The binder covered a surface of helices and connecting loops on an Xre family transcriptional regulator from Acinetobacter, where charged side chains lay among small hydrophobic patches and exposed backbone. The binder was an antibody Fv, numbered here sequentially along each chain. All structures and binding effects described below were computed, and however plausible, none was measured.

Target sequence: MLANNAARRTVINETDVALARRKAALTQEQFASILGVSKRTLESWEQGIRRPSGAAQSLIKLFILNPEFVKESLA

Starting design: VH: EVQLQESGPGLVKPSETLSLTCTVSGDSVSSRVWNWIRQPPGRALEWMGYIDSRGTAYYSLSLRSRITISRDTSKNQYSLRLSSVTAADTAMYYCALSKPGSDALLYWGQGTTVTVSS VL: DIVLTQSPSSLSASVGDRVTITCRASESFPPLVEDLMHWFQQKPGKAPKLLIYLVSSLASGVPSRFSGSGSGTDFTLTISSLQPEDFATYYCQQAGDDDDTFGQGTKLEIK

At the outset, heavy-chain CDR-H2 faced target R40, E43 and Q47, while CDR-H3 ran along the target loop from G48 to R51. Light-chain CDR-L1 lay near target S53, and CDR-L3 reached target S38, R40, T41 and R50. Each trial was compared with the parent sequence, meaning the best design up to that point.

The first trial combined heavy-chain V33L/R54L with light-chain E34Q, and predicted affinity fell. Heavy-chain R54 had formed a salt bridge with target E43 and rested against Q47, whereas leucine only grazed Q47. Neighbouring heavy-chain D52 and S53 also lost contacts with Q47. Heavy-chain L33 still met target I49, but light-chain Q34 drew back from target S53. A loosened hold on the E43 and Q47 patch may have contributed, although no single mutation could be blamed. The parent sequence was retained.

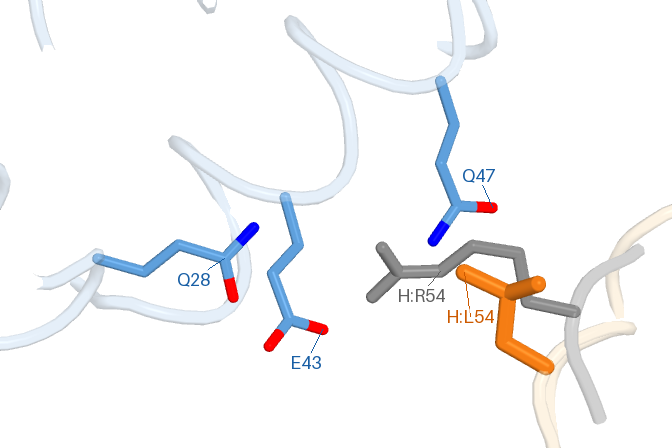
Heavy-chain R54L is shown near target E43 and Q47, with the old side chain in gray, the new one in orange and target residues in blue. The close-ups each come from a single predicted structure, whose polar contacts are dashed; the text goes by what most predictions agree on, which may be fewer bonds.

Heavy-chain S53L, in CDR-H2, was predicted to be helpful. The serine had hydrogen-bonded to target Q47. With leucine, a backbone hydrogen bond to Q47 was present and the side chain lay against target I49. The gain plausibly came from covering hydrophobic surface without giving up the polar link. The mutation entered the parent sequence.

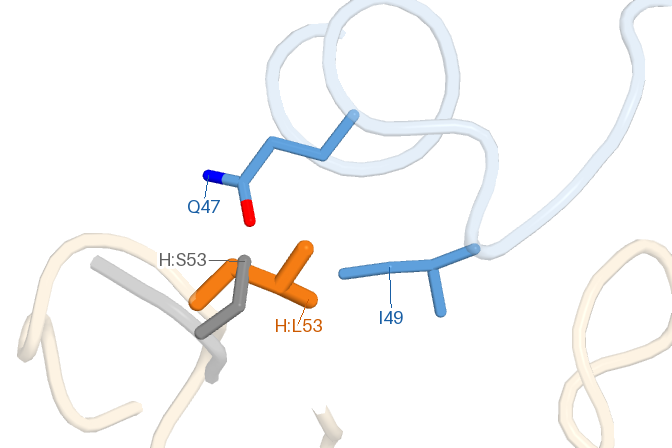
Heavy-chain S53L is shown with target Q47 and I49.

Light-chain A95N, in CDR-L3, left predicted affinity essentially unchanged. Alanine and asparagine both made only glancing contact with target R50, so the added amide apparently found no useful partner. Alanine was kept.

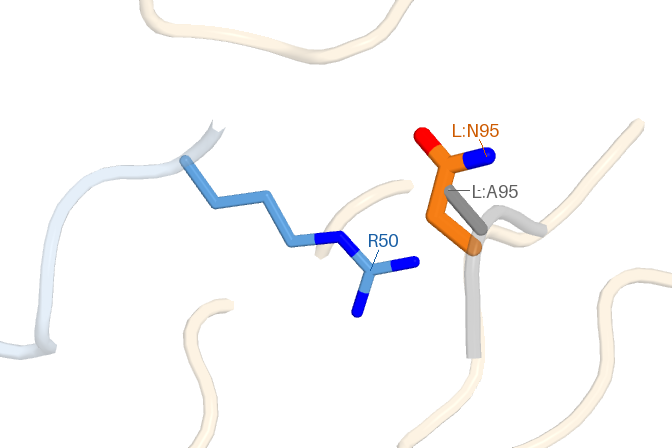
Light-chain A95N is shown beside target R50.

With light-chain P30H, in CDR-L1, predicted affinity rose. Proline had merely brushed target G36, whereas histidine formed a hydrogen bond to its backbone. Light-chain P31 also gained a backbone hydrogen bond to target S53, and light-chain L32 came against target V37. Glycine leaves its backbone accessible to a polar side chain, but the benefit may equally have come from a better seating of the whole loop. H30 was carried forward.

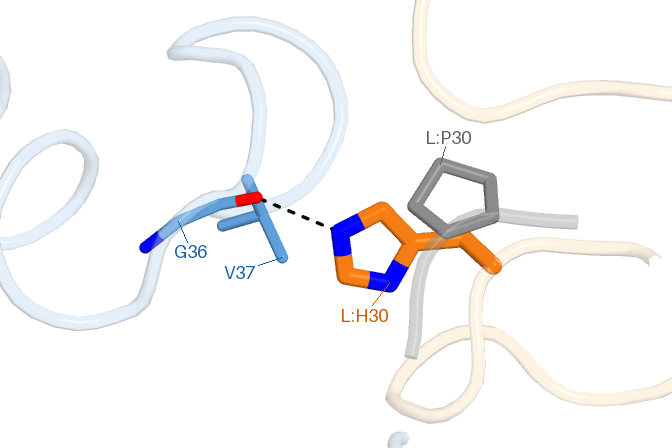
Light-chain P30H is shown with target G36 and V37.

Light-chain A95N was then tried in the new parent sequence and was predicted to be harmless. As before, neither side chain did more than skim target R50, and the mutation was not adopted.

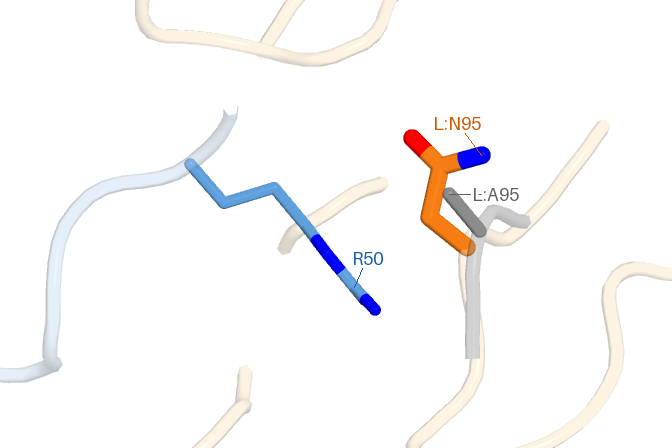
Light-chain A95N and target R50 are shown in close-up.

Heavy-chain D103Q, in CDR-H3, was predicted to be severely harmful. The aspartate had formed salt bridges with target R40 and R50, and its backbone had paired with that of I49. Glutamine still lay against I49 and R50 and hydrogen-bonded to R50, but the salt bridges and the backbone pairing were gone. Light-chain G96 and D97 lost contacts too, and small gains elsewhere did not compensate. A longer, neutral amide was apparently a poor substitute for a compact carboxylate between positively charged arginines. D103 was retained.

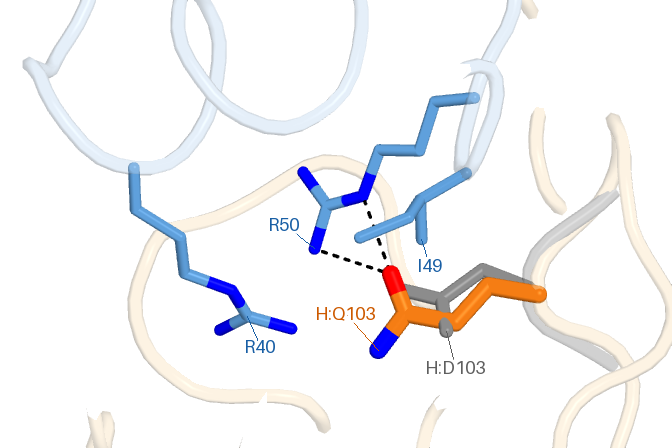
Heavy-chain D103Q is shown with target R40, I49 and R50.

Predicted affinity also fell with heavy-chain Y58L, in CDR-H2. Tyrosine had rested against both target R40 and E43, while leucine reached only R40. Nearby, heavy-chain Y50 lost its hydrogen bond and its packing with R40. The broad ring may therefore have both covered the target helix and supported the arrangement around that arginine. The mutation was discarded.

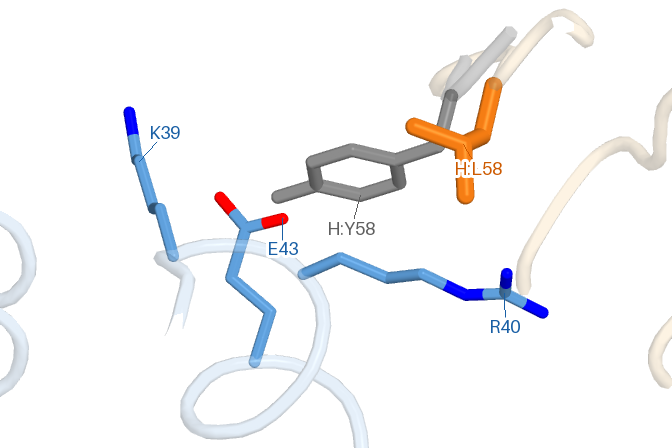
Heavy-chain Y58L is shown with target K39, R40 and E43.

Heavy-chain G101R, in CDR-H3, made no appreciable difference to predicted affinity. The backbone hydrogen bonds to target G48 and I49 survived, and the new side chain lay along target R51. This position seemed to work through its main chain, and any benefit from the extra contact may have been offset by bringing like charges together. Glycine stayed.

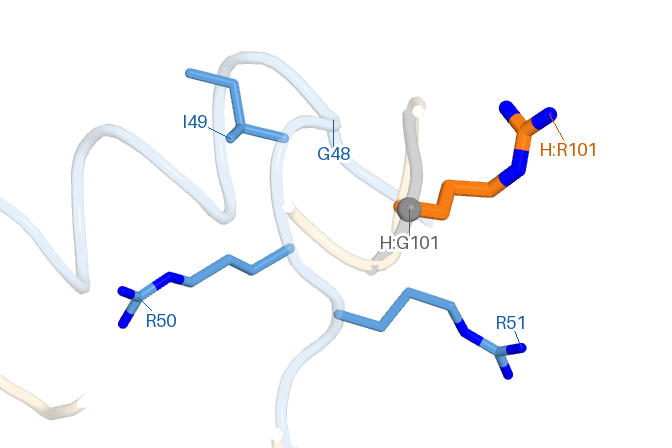
Heavy-chain G101R is shown beside the target loop from G48 to R51.

The next mutation, heavy-chain Y58F, was predicted to be harmless. Phenylalanine preserved the packing against target R40 and E43, although heavy-chain R54 lost its salt bridge to E43. Read alongside Y58L, this suggested that the aromatic ring mattered more than the hydroxyl, and that the R54 salt bridge was dispensable. The parent sequence kept its tyrosine.

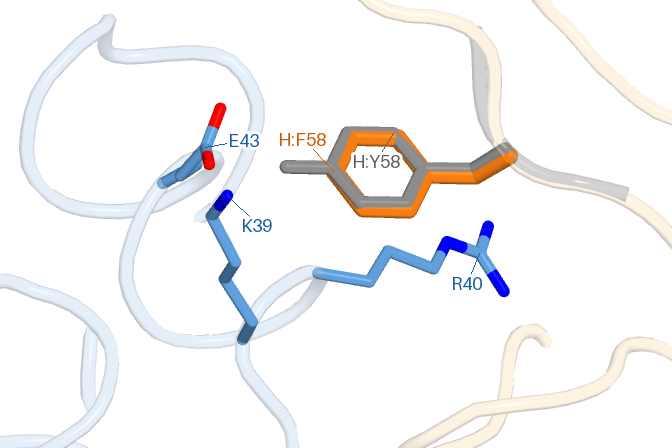
Heavy-chain Y58F is shown with target K39, R40 and E43.

Predicted affinity held steady with light-chain V33I, in CDR-L1. Valine had sat at the fringe of target T41, R50 and S53, and the larger isoleucine made firmer contact with T41. Across the interface, however, heavy-chain L53 lost its contact with target I49, and the changes may have cancelled. The mutation was not retained.

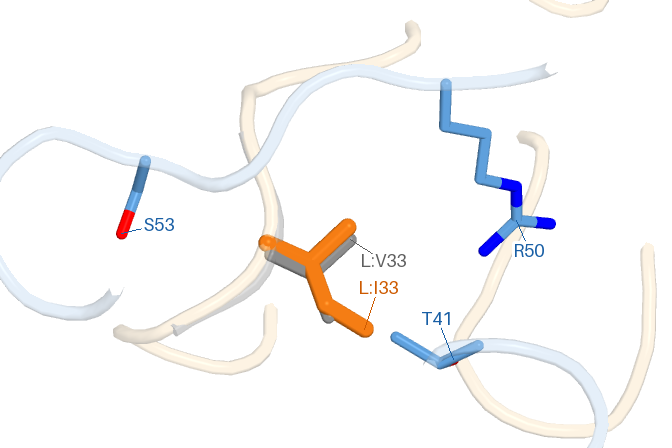
Light-chain V33I is shown with target T41, R50 and S53.

Light-chain D100G, in CDR-L3, was predicted to be harmful. Like heavy-chain D103, this aspartate had formed salt bridges with target R40 and R50. Glycine offered no charge and scarcely reached R40, and light-chain D97 lost a backbone hydrogen bond to target T41. The arginines thus appeared to favor a carboxylate from each chain, though the flexibility of glycine may also have unsettled the loop. D100 remained.

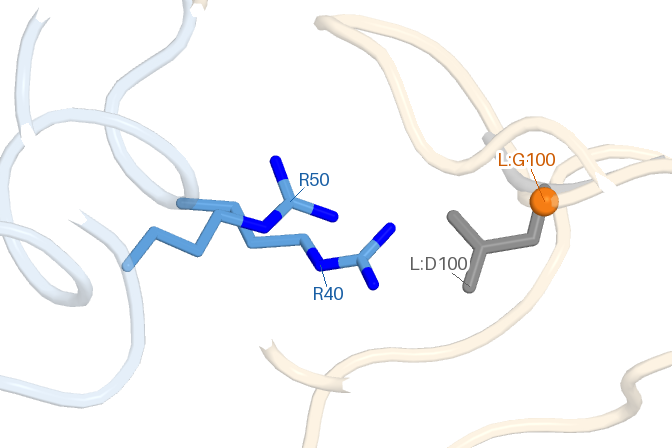
Light-chain D100G is shown with target R40 and R50.

Heavy-chain V33A/D52T/R54S raised predicted affinity. D52 had contacted target Q47 but placed its negative charge close to target E43. Threonine instead hydrogen-bonded to E43 and fitted against both E43 and I49. S54 replaced the arginine's salt bridge with hydrogen bonds to E43 and Q47, while A33 kept the contact with I49. In addition, heavy-chain L53 settled against target Q47 and heavy-chain Y58 engaged target K39. Relief of charge repulsion and a closer fit of small hydroxyl side chains were plausible causes, but the mutations were not tested separately. All three passed into the parent sequence.

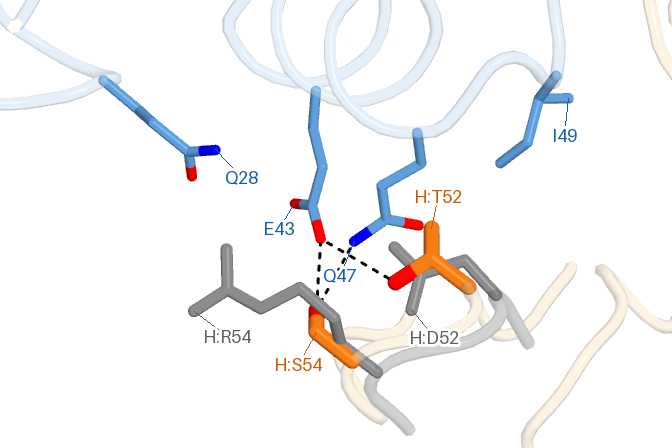
Heavy-chain D52T/R54S is shown with target E43, Q47 and I49.

Heavy-chain T56S together with light-chain H30W/D97N was predicted to be neutral. Heavy-chain S56 gained a hydrogen bond to target E43, which threonine had only approached. Light-chain W30 lost the histidine's bond to target G36, and light-chain L32 traded contact with target L59 for L35. Light-chain N97 reproduced the aspartate's packing on target V37 and S38 and its hydrogen bonds to S38 and T41, suggesting that these did not require a charge. Gains and losses may have balanced, and the parent sequence stood.

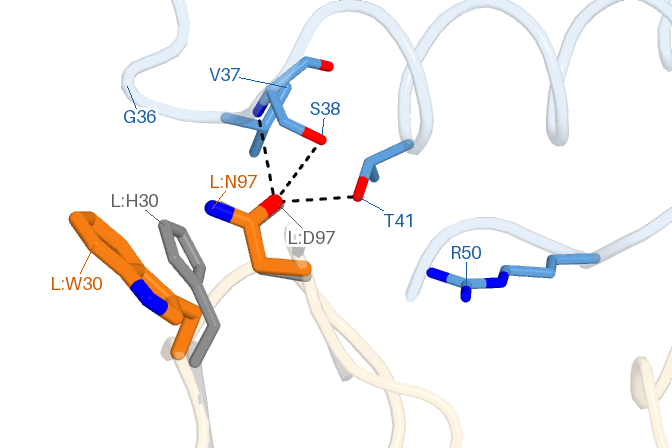
Light-chain H30W/D97N is shown with target G36, V37, S38 and T41.

Heavy-chain S31R, in CDR-H1, had no clear effect on predicted affinity. Neither residue made a lasting contact with the target, as expected of a position outside the interface. Serine was kept.

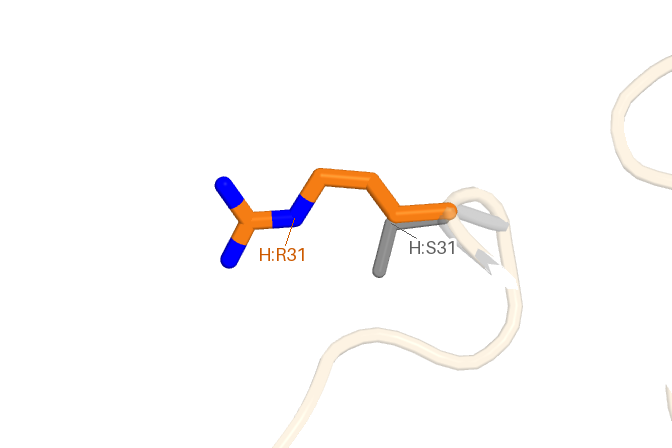
Heavy-chain S31R is shown, with no target residue close enough to be drawn.

Light-chain D98Y, in CDR-L3, was predicted to be harmless. Aspartate had lain against target S38, whereas the tyrosine residue bonded to target R40 through its backbone, leaving the ring without an evident role. Light-chain L32 again shifted from target L59 to L35, and light-chain H30 and A95 picked up contacts without net benefit. The mutation was not carried forward.

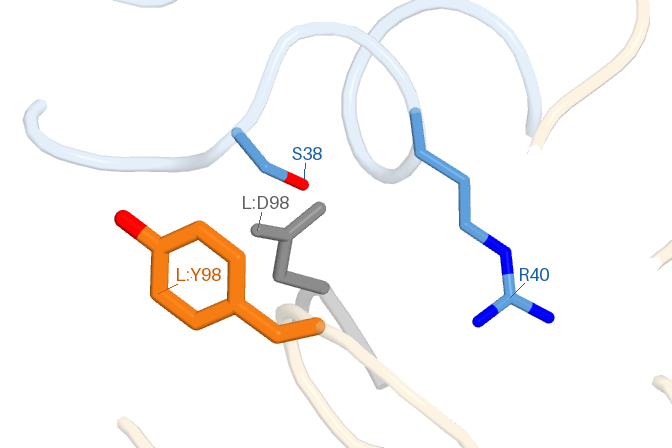
Light-chain D98Y is shown with target S38 and R40.

The best design overall carried heavy-chain V33A/D52T/S53L/R54S and light-chain P30H. Its predicted binding was far better than that of the starting design, and its interface was modelled with confidence.

Final design: VH: EVQLQESGPGLVKPSETLSLTCTVSGDSVSSRAWNWIRQPPGRALEWMGYITLSGTAYYSLSLRSRITISRDTSKNQYSLRLSSVTAADTAMYYCALSKPGSDALLYWGQGTTVTVSS VL: DIVLTQSPSSLSASVGDRVTITCRASESFHPLVEDLMHWFQQKPGKAPKLLIYLVSSLASGVPSRFSGSGSGTDFTLTISSLQPEDFATYYCQQAGDDDDTFGQGTKLEIK

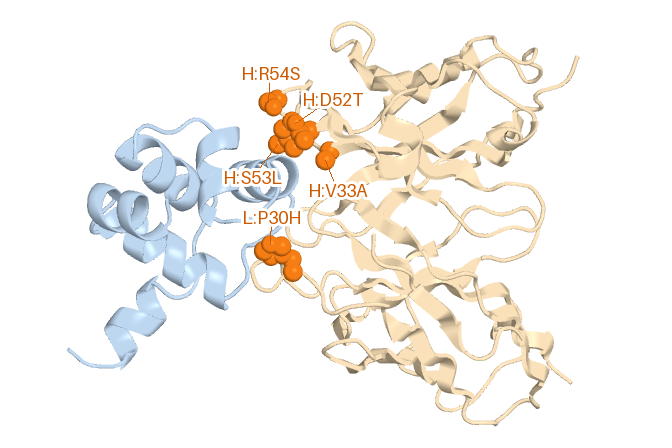
The whole final complex is shown with the target in pale blue, the binder in pale orange and side chains that differ from the start as orange spheres.

Against this target, the predictions favored above all a negative charge facing R40 and R50, supplied by heavy-chain D103 and light-chain D100. They also favored an aromatic ring at heavy-chain 58 over target R40 and E43, and a hydrophobic side chain at heavy-chain 53 against target I49. Small hydroxyl side chains at heavy-chain 52 and 54 suited target E43 and Q47, at least in combination with heavy-chain A33. Histidine was preferred to proline at light-chain 30, beside target G36. The backbone pairing of CDR-H3 with the target loop, the nonpolar contacts of light-chain L32 and the hydrogen bonds from light-chain 97 to target S38 and T41 completed the modelled interface.

The predictions argued against removing either arginine-facing carboxylate or replacing the heavy-chain 58 ring with leucine, and more tentatively against placing an acid next to target E43. Larger side chains at heavy-chain 31 and 101 or light-chain 33, 95 and 98 were tolerated but brought no predicted gain.